# Side-chain preferences of a minibinder against a SnoaL-like domain-containing protein

The surface that the binder covers on its target, a SnoaL-like domain-containing protein, consists mainly of a short strand and the helix that follows it, bordered by a second helix and by loops. The binder, a helical protein of 65 residues, meets this surface with its first and third helices. All structures and outcomes here are computed, not measured, with each mutation's effect inferred from how a predictive model rates the interface.

Target sequence: MHQATITQLFDRDAIRDCLHRYCRGIDRADEAALRSCYWPDATDNHGSYSGSARGFIQLALSVFKTQPRNIHQLANIMVEFLGPAEAAVESYFIALQRRPDEAGEMRQMLLCGRYCDLFQKREGEWRIFERTVVYDWVEEQRPPTSTEAELFGPRQPIGAPHPNDPVYELLKRRAPLKTHPKNRVGGGEEE

Starting binder: GRNHMTKKEVNEVSEKFLDVIENPKTTDAQVKAKFLKYYAILVKDGATDRQVKIFDGFYKAFQNR

This is the structural model for those sequences.
Amino acid sequence: MHQATITQLFDRDAIRDCLHRYCRGIDRADEAALRSCYWPDATDNHGSYSGSARGFIQLALSVFKTQPRNIHQLANIMVEFLGPAEAAVESYFIALQRRPDEAGEMRQMLLCGRYCDLFQKREGEWRIFERTVVYDWVEEQRPPTSTEAELFGPRQPIGAPHPNDPVYELLKRRAPLKTHPKNRVGGGEEE
Amino acid sequence: GRNHMTKKEVNEVSEKFLDVIENPKTTDAQVKAKFLKYYAILVKDGATDRQVKIFDGFYKAFQNR
């Protein structure tokens, strides 16, 4: 009853959209999508990395832009509002990652864990302010002996990083929005 | 003394470099020069091999833009 206010329903939906947009961003090495998920002053404690979210984004891009087999799935998304503009958000992830190590040996990992996030609402938008990644299960799997071409076989198209993944052509079908090509409202610097 | 950087000290160097690569007025040559400068600081001041590898990743991401 108290948790089912109309405002909270919209807030939950926006938080979930942000979490799913993160997964697209990380899986497609989509920098704009990733940046849109975090406030500029956000932090991320992510395995061996601990620092600014923008630092994590650059690290992720350095790894995933050229190593395309990364897929994240989310479930069990739990939102606990701490106030009208803050939420504690726990989401469960399963991730499959396949890439060569420094010696060129193919490595394949199944990672299971949770994103423990502090979300903040600023000017009507929800984004991550603090993220801690908690690993609950890590399994190194035997990589396939077959090539990707053999494994995917006739299955096309194959997922790709931004901008080449087919999802980006699909997104171009959106109706054009009114644009403000060069000027900021409020008279900021131009050029 | 100890010859190790704290996490906070490493992060401060990293944030200075991220400011450099995110500044649209910075040339590629200036980014490279700043990378080499900060890399040398991290190595000299005792950042761990993992921390240095993470820092190298910031420059790699810049180069792949």
């Amino acid at each position: 009853m108290h948790q089912a206010t109309i405002t909270q329903l919209f807030d939950r939906d926006a938080i979930r959209d942000c979490l799913h947009r993160y997964c697209r961003g990380i899986d497609r090495a989509d920098e704009a999508a990733l940046r849109s998920c975090y406030w500029p002053d956000a932090t991320d404690n992510h395995g061996s990395y601990s620092g600014s979210a923008r630092g994590f984004i650059q690290l992720a891009l350095s790894v995933f832009k050229t190593q395309p087999r990364n897929i994240h799935q989310l479930a069990n998304i739990m939102v606990e509002f701490l106030g009208p503009a803050e939420a504690a958000v726990e989401s469960y992830f399963i991730a499959l990652q396949r890439r060569p190590d420094e010696a060129g040996e193919m490595r394949q990992m199944l990672l299971c864990g949770r994103y423990c996030d502090l979300f903040q609402k600023r000017e009507g938008e929800w984004r991550i302010f603090e993220r801690t990644v908690v690993y609950d299960w890590v399994e190194e799997q035997r990589p396939p002996t077959s090539t990707e071409a053999e494994l995917f076989g006739p299955r096309q198209p194959i997922g790709a990083p931004h901008p080449n993944d087919p999802v980006y052509e699909l997104l171009k079908r959106r109706a054009p929005l009114k644009t403000h090509p060069k000027n900021r409202v409020g008279g900021g610097e131009e050029e | 003394g100890r010859n190790h950087m704290t996490k906070k000290e490493v992060n401060e160097v990293s944030e200075k470099f991220l400011d450099v690569i995110e500044n649209p007025k910075t040339t590629d040559a200036q980014v490279k020069a700043k990378f080499l400068k900060y890399y040398a600081i991290l190595v000299k001041d005792g950042a761990t091999d993992r921390q240095v590898k993470i820092f190298d990743g910031f420059y790699k991401a810049f180069q792949n833009r």

Each candidate is made from, and compared with, the working design, meaning the best variant so far. Mutations and helix numbers always refer to the binder.

## Helix 1 and the flanking contacts of helix 3

The first candidate, E22D, shortens a helix 1 glutamate that forms salt bridges with target R35 and R54. Its predicted effect on binding is positive, and it becomes the working design. Aspartate keeps both bridges, perhaps at a lower cost in side-chain freedom. Binder R65 also gains a bridge to target E31, although it comes close to the like-charged target R35.

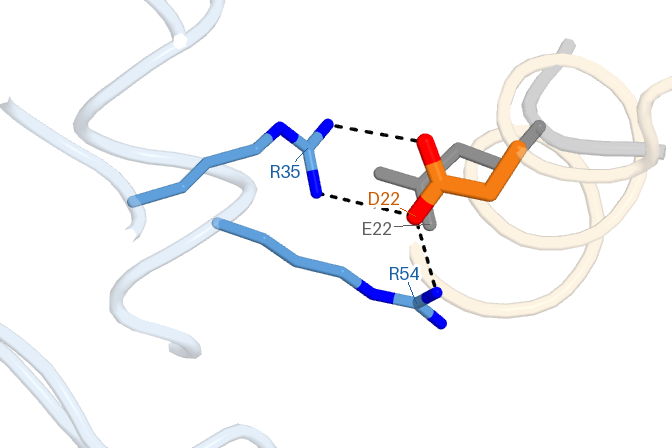
E22D, with the old side chain in gray, the new one in orange, and target R35 and R54 in blue. Here and below, any dashes link polar atoms that lie close in one sampled model; only those that persist from model to model count as bonds in the text.

The next candidate combines K7S, at a lysine resting against target S50, with A61Q, at a helix 3 alanine nestled among target Q58, L61 and S62. Should the pair be adopted, the target is predicted to be held more weakly, so it is set aside. Serine makes no lasting contact, while glutamine keeps the alanine's neighbours. Either the lost contact or the added bulk could be responsible.

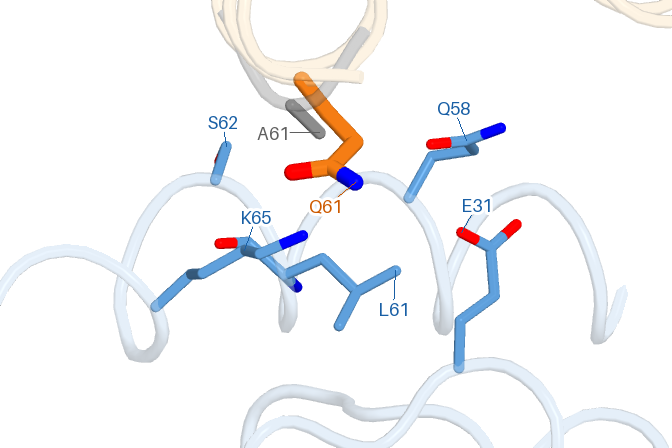
A61Q, shown with target residues including Q58, L61 and S62.

N11T replaces a helix 1 asparagine that hydrogen-bonds to the backbone of target S50. One would expect this variant to bind more weakly than the working design. Threonine has no stable contact, probably because its short, branched side chain cannot reach the strand.

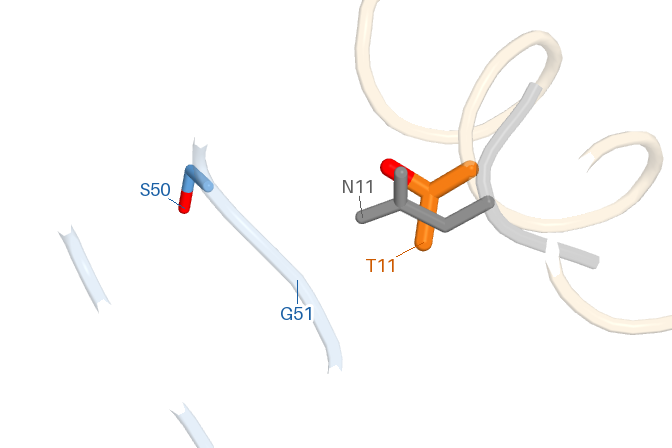
N11T beside target S50 and G51.

N11R exchanges the same hydrogen-bonding amide for a long, positive side chain. The computed outlook is negative, and asparagine stays. Arginine lies against target G51 without making the backbone bond, which suggests that reaching the strand is insufficient without suitable geometry.

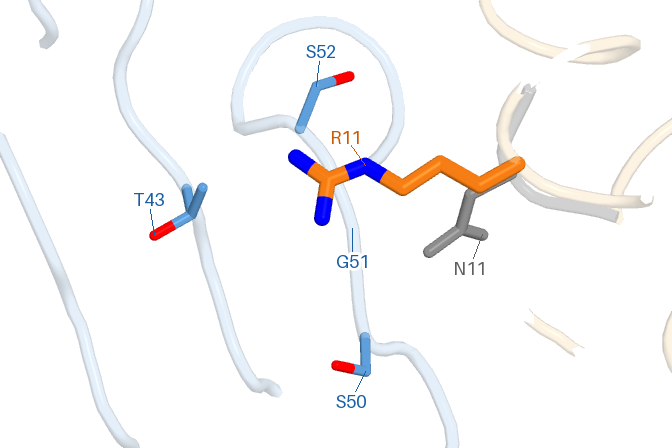
N11R with target T43, S50, G51 and S52.

In helix 3, R50Q alters an arginine hydrogen-bonded to target S48, and the accompanying Q63L alters a residue with no regular partner. With both adopted, the target would be held about equally tightly in the model, and neither is retained. Glutamine at binder position 50 still bonds to target S48, so that contact appears not to need a charge.

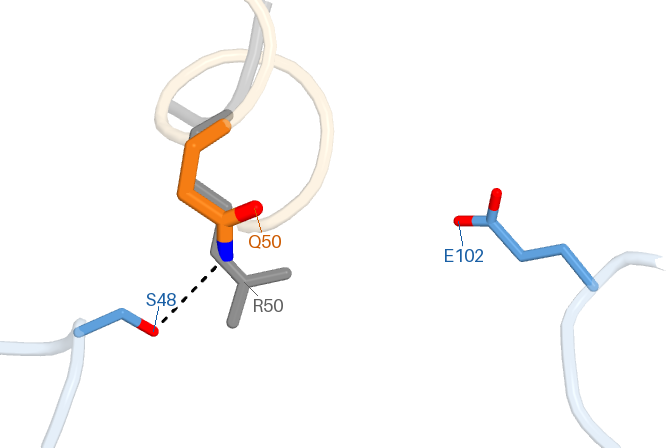
R50Q with target S48 and E102.

F62D puts an acid in place of a helix 3 phenylalanine that only grazes target Q58. One would expect binding about as tight as that of the working design, which is unchanged. Aspartate makes the same marginal contact, and this probably explains why so different a side chain is tolerated.

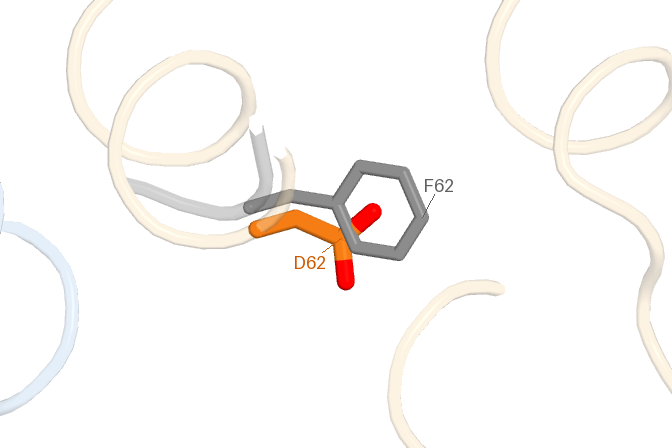
F62D, with no target residue near enough to be drawn.

## Contacts along the target's strand and central helix

E15A truncates a helix 1 glutamate that hydrogen-bonds to target S52 and engages target R54 through both a backbone hydrogen bond and a salt bridge. The predicted effect is strongly negative. Alanine merely brushes target R54, and the likely cause is the removal of a carboxylate that ties the target's strand and helix to the binder.

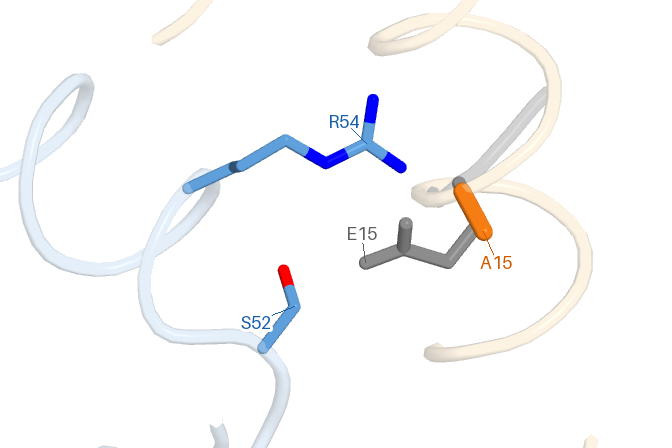
E15A opposite target S52 and R54.

A61V adds two methyl groups to the alanine seated against target Q58, L61 and S62. Were it adopted, the predicted hold on the target would be far weaker. Valine touches the same residues, so the contacts alone give no explanation; a larger side chain may prevent the two helices from settling closely together.

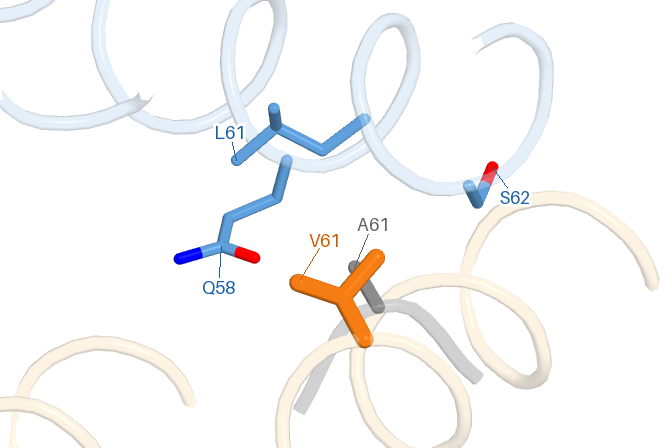
A61V among target Q58, L61 and S62.

K7Q substitutes a neutral amide for the helix 1 lysine lying on target S50. This variant is expected to bind more tightly than the working design and replaces it. Glutamine makes only glancing contact with target S50 in this model, leaving the gain without an evident structural cause.

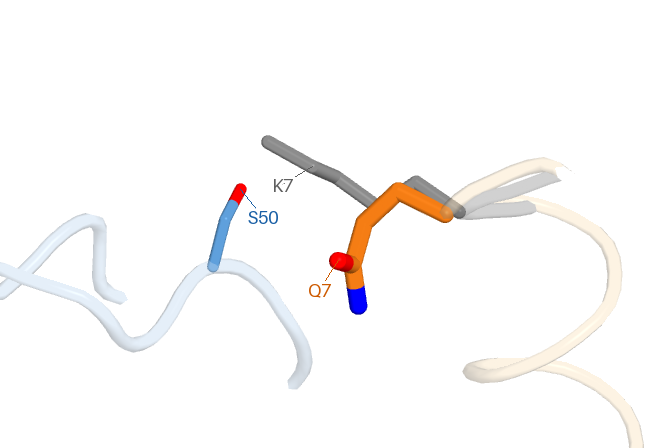
K7Q next to target S50.

A61M introduces a long, flexible side chain where alanine meets target Q58, L61 and S62. The computed outlook is strongly negative. No reliable pose emerges, so new contacts cannot be assigned. Since unbranched methionine fares badly as well as valine, limited space is a likelier constraint than branching alone, a reading also compatible with the candidate containing A61Q.

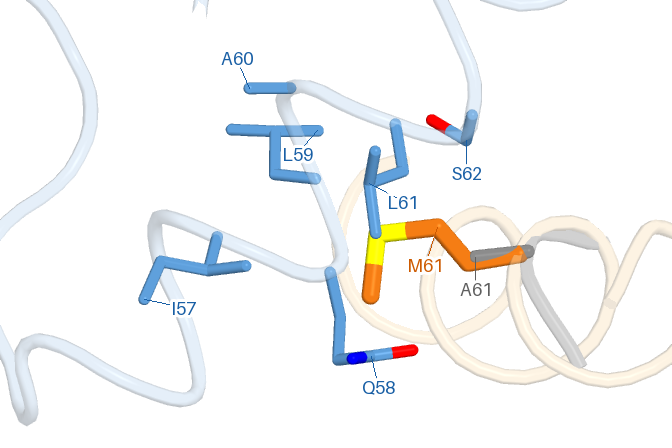
A61M laid onto the earlier design's pose, with target residues I57 through S62.

I54R places a charge where a helix 3 isoleucine sits against target Y49 and L59. Should it be adopted, the target is predicted to be held much more weakly, and isoleucine is kept. The model cannot place this binder with confidence. Arginine would presumably give up hydrophobic packing and force a well-hydrated group against a nonpolar patch.

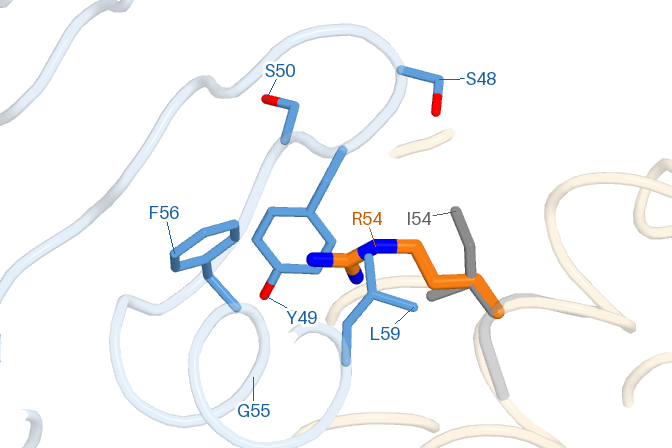
I54R superimposed on the earlier design's pose, with target residues including Y49, G55 and L59.

K37E reverses a charge in helix 2, at a residue with no persistent target contact. One would expect it to bind about as tightly as the working design, and it is not carried forward. Glutamate likewise stays off the interface. The hydrogen bond from binder R50 to target S48 disappears, suggesting that it contributes little.

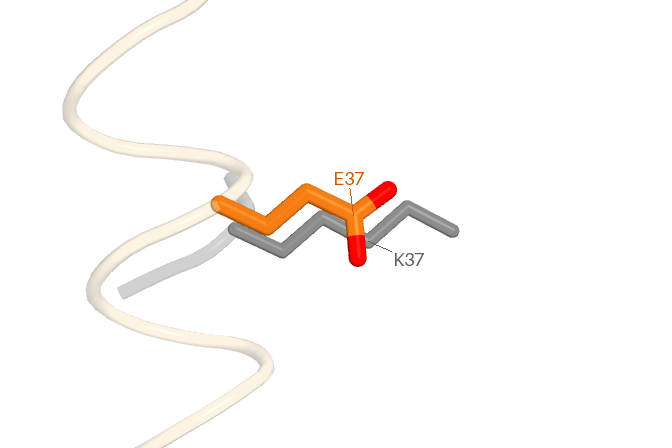
K37E, with no target residue within drawing range.

N11E and E15N together alter the asparagine bonded to the backbone of target S50 and the glutamate engaging target S52 and R54. The predicted effect is strongly negative, and both original residues stay. No dependable pose is obtained. The mutations cannot be separated, but the pair still offers an acid and an amide, so the placement of these groups probably matters more than net charge.

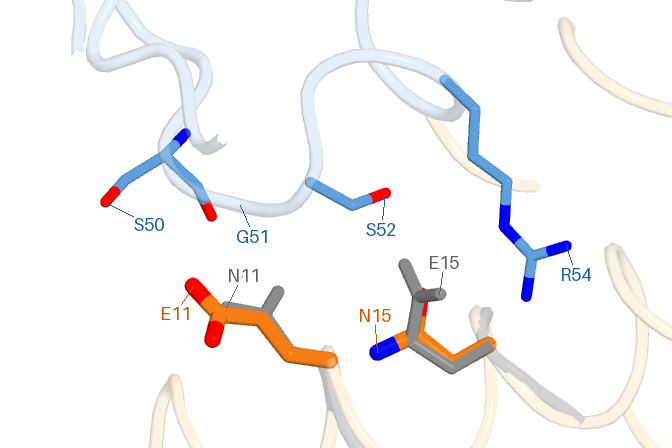
N11E and E15N laid onto the earlier design's pose, beside target S50, G51, S52 and R54.

## The ends of helix 3 and the supporting helix 2

N64L changes an asparagine at the end of helix 3 that lightly touches target K65 and T66. With it, the target is predicted to be held more tightly, and the mutation enters the working design. Leucine packs against both residues, plausibly using the lysine's aliphatic stem and the threonine's methyl group. Nearby, binder K60 gains a hydrogen bond to the backbone of target S62, while binder A61 loses contact with target L61.

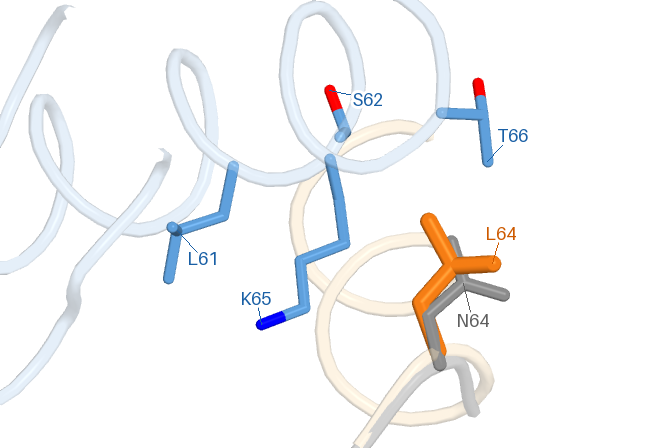
N64L with target L61, S62, K65 and T66.

D28P introduces proline at a helix 2 position that lacks a steady partner on the target. Binding is expected to be about as tight as before, and aspartate remains. Proline also makes no lasting contact, consistent with a position of little importance to the interface.

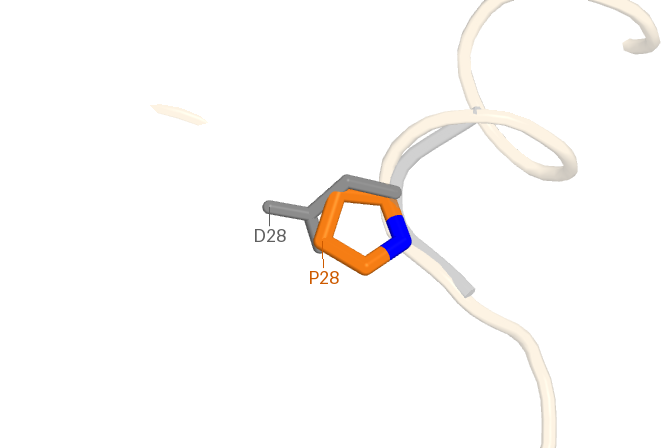
D28P, with no target residue close enough to appear.

Y39K replaces a helix 2 tyrosine that has no consistent contact with the target. The computed outlook is positive, and the mutation is retained. Lysine does not engage the target either, although binder A61 regains its contact with target L61. The benefit is presumably indirect, and the contacts do not establish its cause.

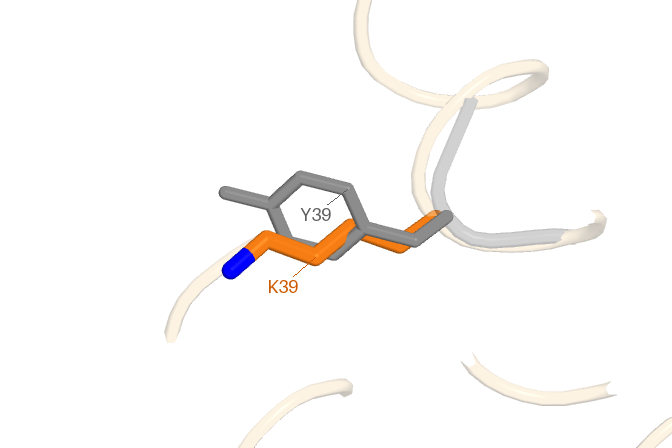
Y39K, with no target residue near enough to be shown.

L64I moves the branch point of the leucine lying against target K65 and T66. Were it adopted, the modelled hold on the target would be weaker, so leucine stays. Isoleucine reaches only target K65, suggesting that shape matters here as well as hydrophobicity. Elsewhere, binder R65 gains a hydrogen bond to target Q58, but binder L18 and K53 lose their packing against target G55 and E102, respectively.

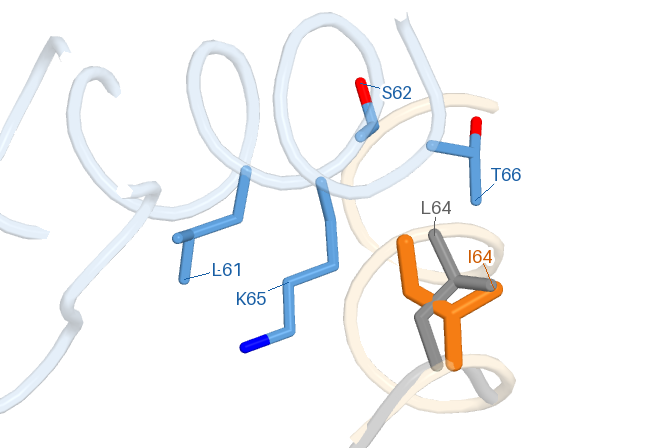
L64I near target L61, S62, K65 and T66.

V31A trims a helix 2 valine outside the interface, and in the same candidate R50I replaces the arginine that lies against and hydrogen-bonds to target S48. One would expect this variant to bind more tightly than the working design, and both mutations are kept. Alanine makes no stable contact and isoleucine only skims target S48, while binder F58 and A61 lose contact with target Q58 and L61, respectively. These losses do not explain the gain, and neither mutation can be credited alone.

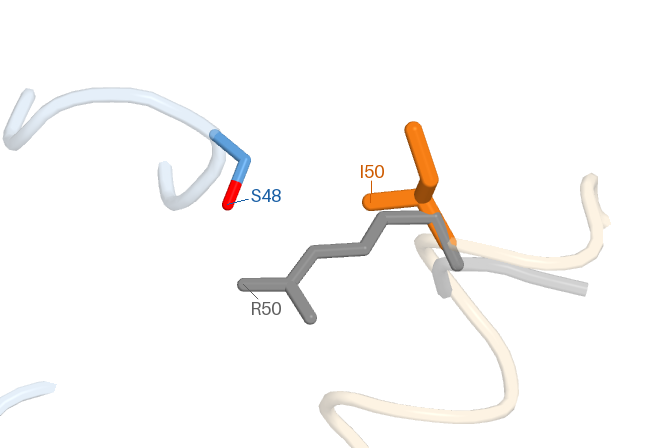
R50I beside target S48.

## The interface as a whole

The best design of the series carries K7Q, E22D, V31A, Y39K, R50I and N64L. It ranks far above the starting binder, and its interface is predicted with confidence.

Final binder: GRNHMTQKEVNEVSEKFLDVIDNPKTTDAQAKAKFLKYKAILVKDGATDIQVKIFDGFYKAFQLR

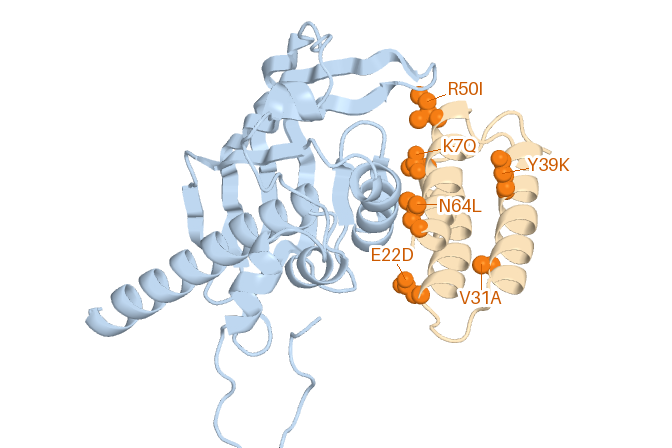
The final complex, with the target in pale blue, the binder in pale orange, and side chains that differ from the start as orange spheres.

Along binder helix 1, the predictions favour precisely placed polar groups. In the final model, the amides Q7 and N11 both hydrogen-bond to the backbone of target S50, and binder E15 engages target S52 and R54. Binder D19 and D22 add salt bridges to target R54, with D22 also reaching target R35. Binder L18 and I21 pack against target Q58, although they, like D19, are not varied here.

Along helix 3, the predictions favour nonpolar side chains of the appropriate size: isoleucine at position 54 against target Y49 and L59, a small alanine at 61 against target Q58 and S62, and leucine at 64 across target S62, K65 and T66. Binder K53, F58 and K60 supply further contacts whose importance is untested, while position 50 appears not to need a hydrogen bond. The changes to avoid, by these predictions, are removing the carboxylate at binder position 15, replacing the asparagine at 11, enlarging 61, placing arginine at 54, and exchanging leucine for isoleucine at 64.